# Variants of a minibinder against a bacterial IclR family transcriptional regulator

Target, an IclR family transcriptional regulator: MSAEKTLEILEQFDFESRTLSVPELAAKLQQPQSSVYRHMRVLKEKGYIIEYSPGLYSLGYIFLKLAKIVKMDIDLPVVSQEAMRELTRSTGETSILLVPSNLQAVCLAAVPSGHPIKVSSEQGNIVPIYGGASSKALLAYMGDQVVEELYLSGTVKKHTDQTILDLGDMLHHLEEIRQKGYSFSDSEIDYGVISYGMPIFDSDNKLVASLSVAGPKERMEKKEMNEIVHTIKIAVKKIENQL

Starting binder: MLEAELPDGGKILVNTKKDEKGNFYAEVTIIHNGKRKKYKQPIPDPKYQSDLILLVLMIKAQVEKELGL

This is the structural model for those sequences.
């Protein structure tokens, strides 16, 4: 029984598909229902899924324990919370905290803009690490070998006309980020979204996360770049002082 | 992706995309009363009619009317 197939079943659950049936899972995975049943039985026995009602399954409560264990080391969202709220208050735009994970970026926290129309981000969202200011602020400090693996493996996909698809171009941009101390993105993943980002380092100067401000291009273009960058730097410094 | 709140606590998500032929569209997700609905709506090239805030406000108003809000 393939561990990959068992894990792929868990991956079908998300915010839009909180309960799934075996026929739905079989269709999503393009697998026979008998195969899905065998994997589901193991997941159910181990507490990773529960049968909410006959034939309908949801994620199990063991994930609450696992999430707590992950948070017991350094609770970066908690130590970042006040700085992120102030960053959103002062800029008027959504602040986003990302960490790297397996050549992707994971949102650990977001503080939504107070504007009616705003960039949407939620804790747990997984985004490409090769596009957007938060992601590039991470990538700039992960080493050129990681960037090379990302581009040569076929992982990089075109999302917009602005997505950086050439390895050499990306390496150049990442060097500029290291020299300037901040990243910039205009429409690299989503058309019409502008963002600025910075890396966050611990007391040993190891990369732990990135912090960004993102908003609609129409509002972001009216802001002074130096003021945004300065405000992000203040927030980053407050977070770093607690690490 | 941009979002707007609905008066009753729901929200809409708007993701601007470009198809293979170069035509722009908005992928709209309505989150209301615990349900999600998606649809696509053609939009002008953002370069020539680039006020995405106005676009999202128009979509929000249309959704509010359809939901009786």

All structures and binding effects described here are computational predictions, not experimental measurements.

## E3D, K18R and L57P

Together, E3D, K18R and L57P are expected to hurt binding, so the starting design remains the parent. On the binder's strands, D3 gains a salt bridge to target K118 while E5 loses its own, and R18 adds a hydrogen bond to target Y191. Proline may strain the binder's second helix, where P57 still meets target I117 but I53 no longer does.

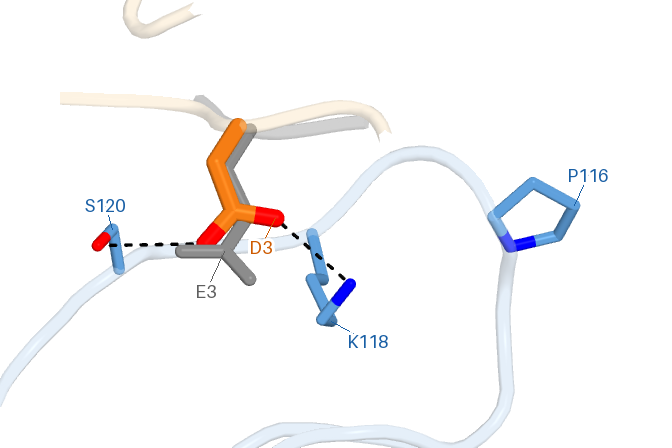
E3D beside target P116, K118 and S120, with the old side chain gray, the new one orange and target residues blue. Each close-up shows one of several predicted models, with close polar atoms joined by dashes; the text follows the consensus of the predictions, so the two can differ.

## N15S and K18F

The second-strand edits N15S and K18F are expected to help, and this mutant becomes the parent. S15 hydrogen-bonds to target D190, which asparagine only grazes. F18 stays against target Y191 but gives up the salt bridge to D161. Binder T16 and K17 gain hydrogen bonds to the target backbone at Y191 and I189, suggesting a better-seated strand.

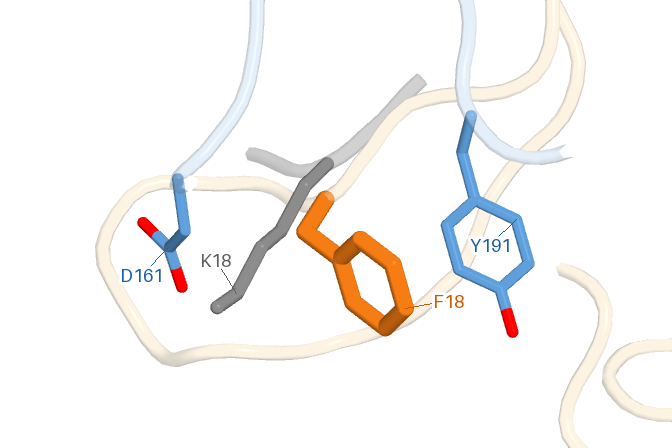
K18F with target D161 and Y191.

## I53L and V56I

I53L and V56I, in the second helix, are expected to hurt and are dropped. Both positions still rest on target I117, and L53 keeps target P216 while reaching E218. Contacts are also gained elsewhere, so they do not explain the decline.

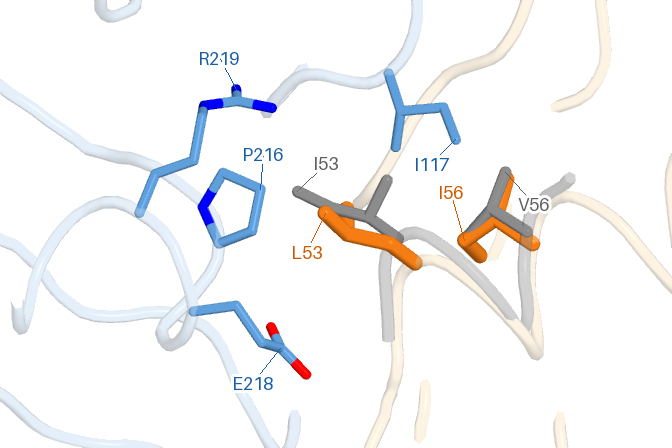
I53L and V56I near target I117, P216, E218 and R219.

## M1T, T16L and K17W

Little change is expected from M1T, T16L and K17W, and the parent stays. The N-terminal T1 adds a hydrogen bond to target D190, while L16 trades a side-chain hydrogen bond for packing against target Y191. W17 loses lysine's links to target I189 and D190, and binder S15 also releases D190. Gains and losses may cancel.

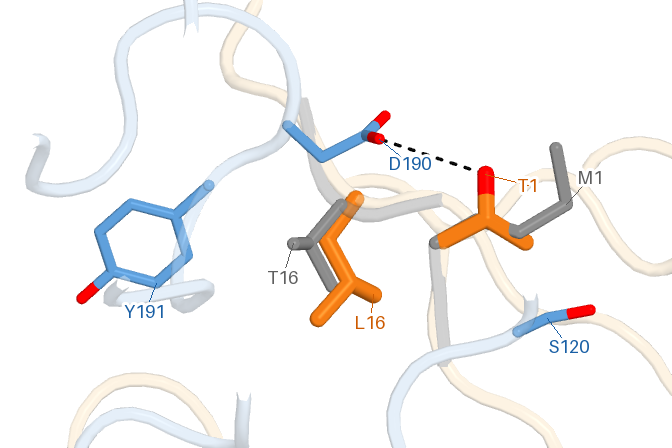
M1T and T16L with target S120, D190 and Y191.

## Q49K, S50K and L52H

The helical edits Q49K, S50K and L52H are expected to be neutral and are not kept. H52 preserves leucine's contacts and adds a hydrogen bond to target E218. Position 49 loses its backbone hydrogen bond to target Y191, and K50 forms no salt bridge with E218 despite their opposite charges.

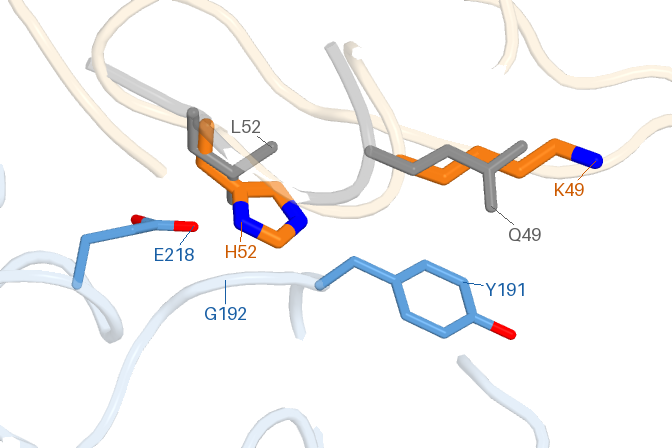
L52H and Q49K near target Y191, G192 and E218.

## E3N and S50N

E3N with S50N is expected to hurt badly, leaving the parent in place. N3 retains glutamate's contacts with target K118 and S120, and position 50 still only brushes target E218. Removing negative charge near K118 could matter, but the unchanged contacts offer no explanation.

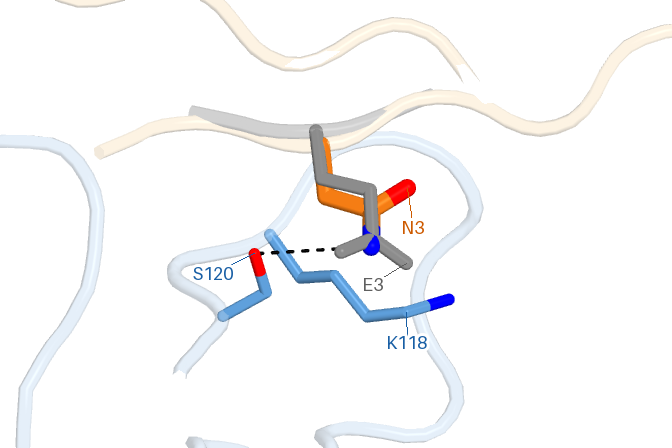
E3N beside target K118 and S120.

## P7K and L52H

Pairing P7K with L52H is expected to help, and both are carried forward. Loop position 7 has no lasting target contact with either residue. Histidine, which can both pack and donate a hydrogen bond, again gains a bond to target E218, although binder T16, F24 and Q49 each lose a contact with target Y191. Since L52H also appears in a neutral mutant, it cannot take sole credit.

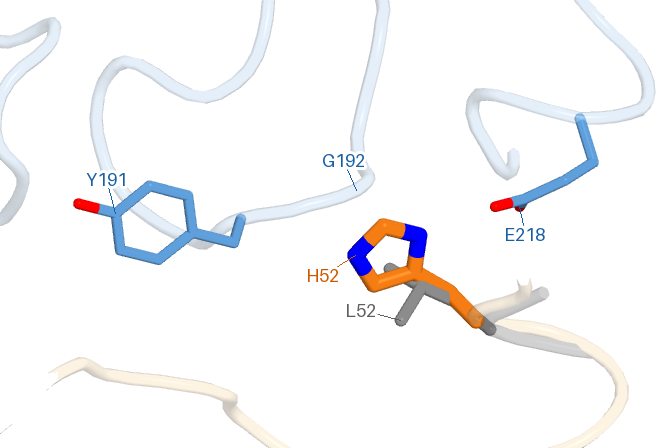
L52H with target Y191, G192 and E218.

## S15N, F18I and R36E

S15N, F18I and R36E are expected to make little difference, so the parent stands. N15 keeps the hydrogen bond to target D190, and I18 still lies against target Y191. On the fourth strand, E36 loses arginine's packing with target F15 but removes a positive charge near target R18, possibly an even trade.

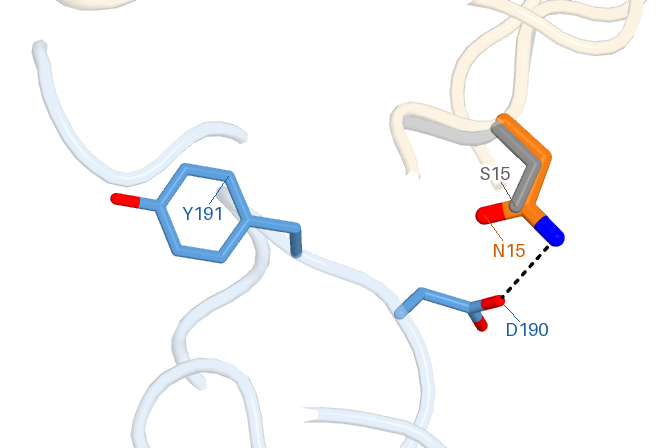
S15N near target D190 and Y191.

## T16I, F18K and D51E

The mutant carrying T16I, F18K and D51E is expected to match the parent and is set aside. I16 exchanges threonine's side-chain hydrogen bond for packing and backbone pairing with target Y191. K18 restores the salt bridge to target D161. In a binder loop, E51 now touches target E218, but their like charges remain close.

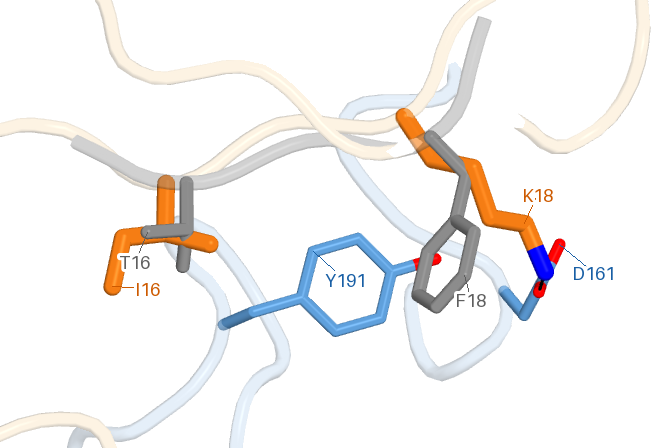
T16I and F18K with target D161 and Y191.

## M1Y, R36V and I53Y

M1Y, R36V and I53Y are expected to hurt severely and are discarded. Y1 keeps the terminal backbone bonds, while the short V36 only skims target F15. Y53 retains target I117 but exchanges P216 for E218, with which binder H52 loses its packing and side-chain hydrogen bond. The aromatic ring may be too bulky here, though its effect is not isolated.

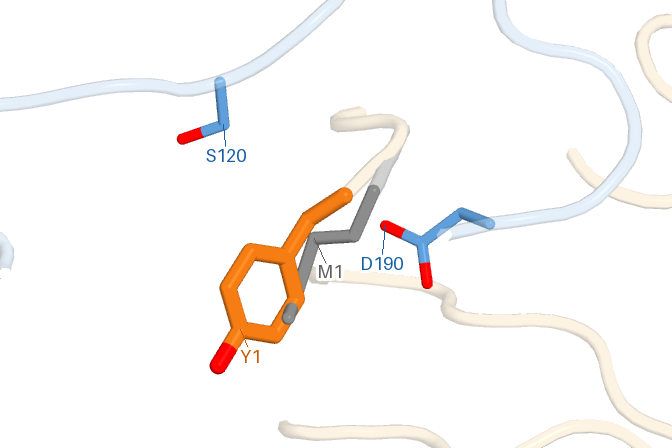
M1Y beside target S120 and D190.

## L2G, E3T and F18V

Combining L2G, E3T and F18V is expected to hurt greatly, and the parent is retained. Glycine removes leucine's packing against target V119, V193 and P216, probably leaving a hydrophobic patch uncovered and loosening the first strand. T3 loses the hydrogen bond to target S120, and V18 shifts from target Y191 to H159 and T160.

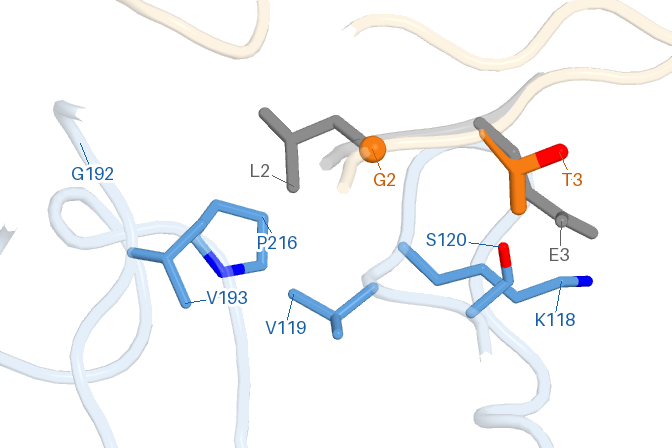
E3T and L2G among target K118, V119, S120, G192, V193 and P216.

## L2M and A4M

The first-strand edits L2M and A4M are expected to hurt, so neither is kept. M4 settles against target P116 and I117, which alanine hardly reaches. M2 keeps target P216 but leaves V119 and V193 for K118. Added packing at position 4 apparently does not make up for uncovering those valines.

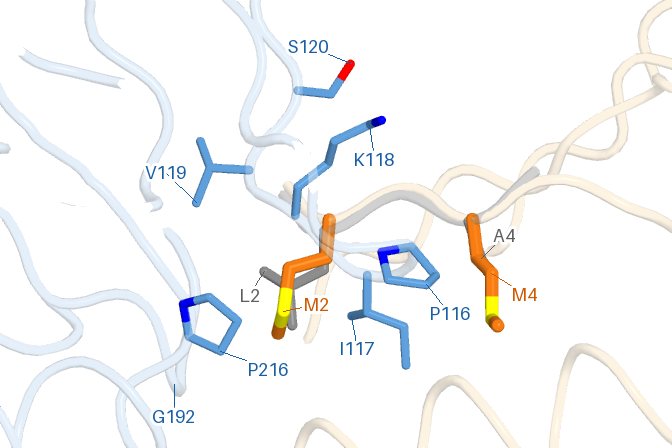
L2M and A4M among target P116, I117, K118, V119, S120, G192 and P216.

## K17Y, R36Y and K38Y

No appreciable change is expected from K17Y, R36Y and K38Y, and the parent continues. Y17 gives up lysine's hydrogen bond to target I189 and salt bridge to D190. Y36 lies against target F15 and E16 without placing a like charge near target R18, which may compensate. Y38 loses an already marginal contact.

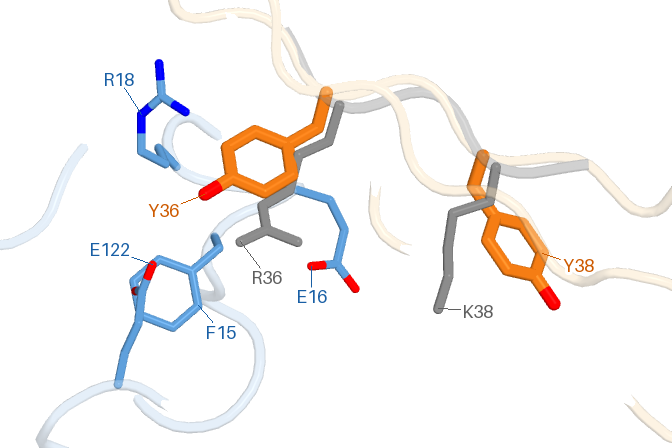
R36Y and K38Y with target F15, E16, R18 and E122.

## M1Y and L2F

M1Y and L2F are expected neither to help nor to hurt, and are not adopted. Y1 adds packing against target S120 and S121 and a hydrogen bond to the E122 backbone. F2 covers leucine's partners plus target G192. A larger residue seems tolerable at position 2 when the hydrophobic patch stays covered.

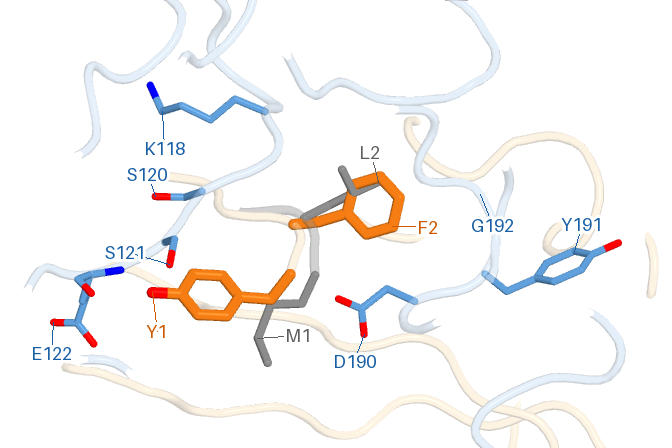
M1Y and L2F near target K118, S120, S121, E122, D190, Y191 and G192.

## M1G, F18K and H32Q

M1G, F18K and H32Q are expected to help, and all are kept. G1 maintains the backbone bonds to target S120 and D190 without a side chain. K18 regains the salt bridge to target D161 while resting on Y191, and third-strand position 32 still makes no stable target contact. Binder L2 gains target I117, and binder T16 pairs with the Y191 backbone. F18K also occurs in a neutral mutant, so its salt bridge alone may not explain the gain.

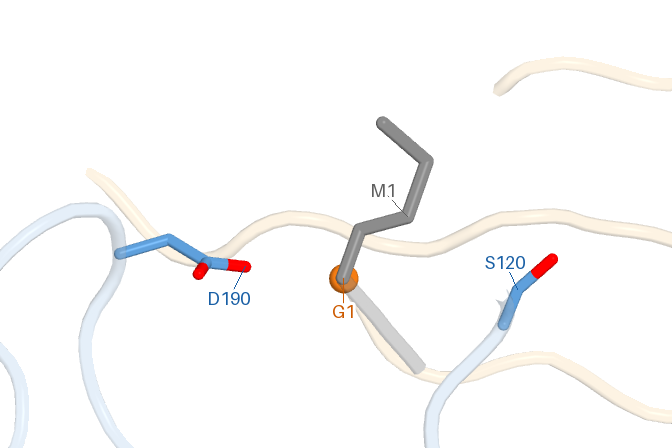
M1G beside target S120 and D190.

## The resulting design and the target's preferences

The best design carries M1G, P7K, N15S, H32Q and L52H, with position 18 back at lysine. It is predicted to bind far better than the starting design, with a confidently modelled interface.

Final binder: GLEAELKDGGKILVSTKKDEKGNFYAEVTIIQNGKRKKYKQPIPDPKYQSDHILLVLMIKAQVEKELGL

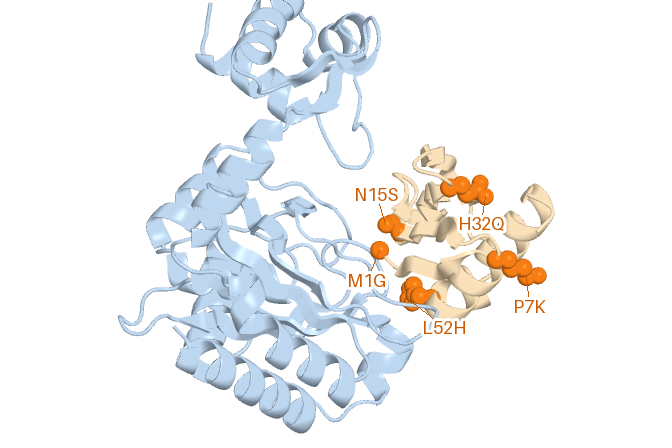
The whole final complex, with the target pale blue, the binder pale orange and side chains that differ from the start as orange spheres.

The predictions favor a binder whose backbone pairs with target loop residues: position 1 with S120, position 3 with K118 and position 16 with Y191. Position 1 needs no side chain, whereas position 2 suits a hydrophobic one covering target V119 and P216, with leucine retained and phenylalanine tolerated. Glutamate is preferred at position 3, where every replacement belongs to a poorer mutant.

On the second strand, the favored combination has serine at 15 and lysines at 11, 17 and 18, the lysines meeting target E122, the I189 backbone and D161. Positions 15 to 18 nevertheless accept varied residues, as do 36 and 38, which form salt bridges with target E16 in the final model. In the second helix, the predictions favor histidine at 52 for target E218, with aliphatic I53, V56 and L57 around target I117.

They argue against glycine or methionine at 2, leucine or tyrosine at 53, and proline at 57. Because every mutant combines edits, these preferences for single positions remain inferences.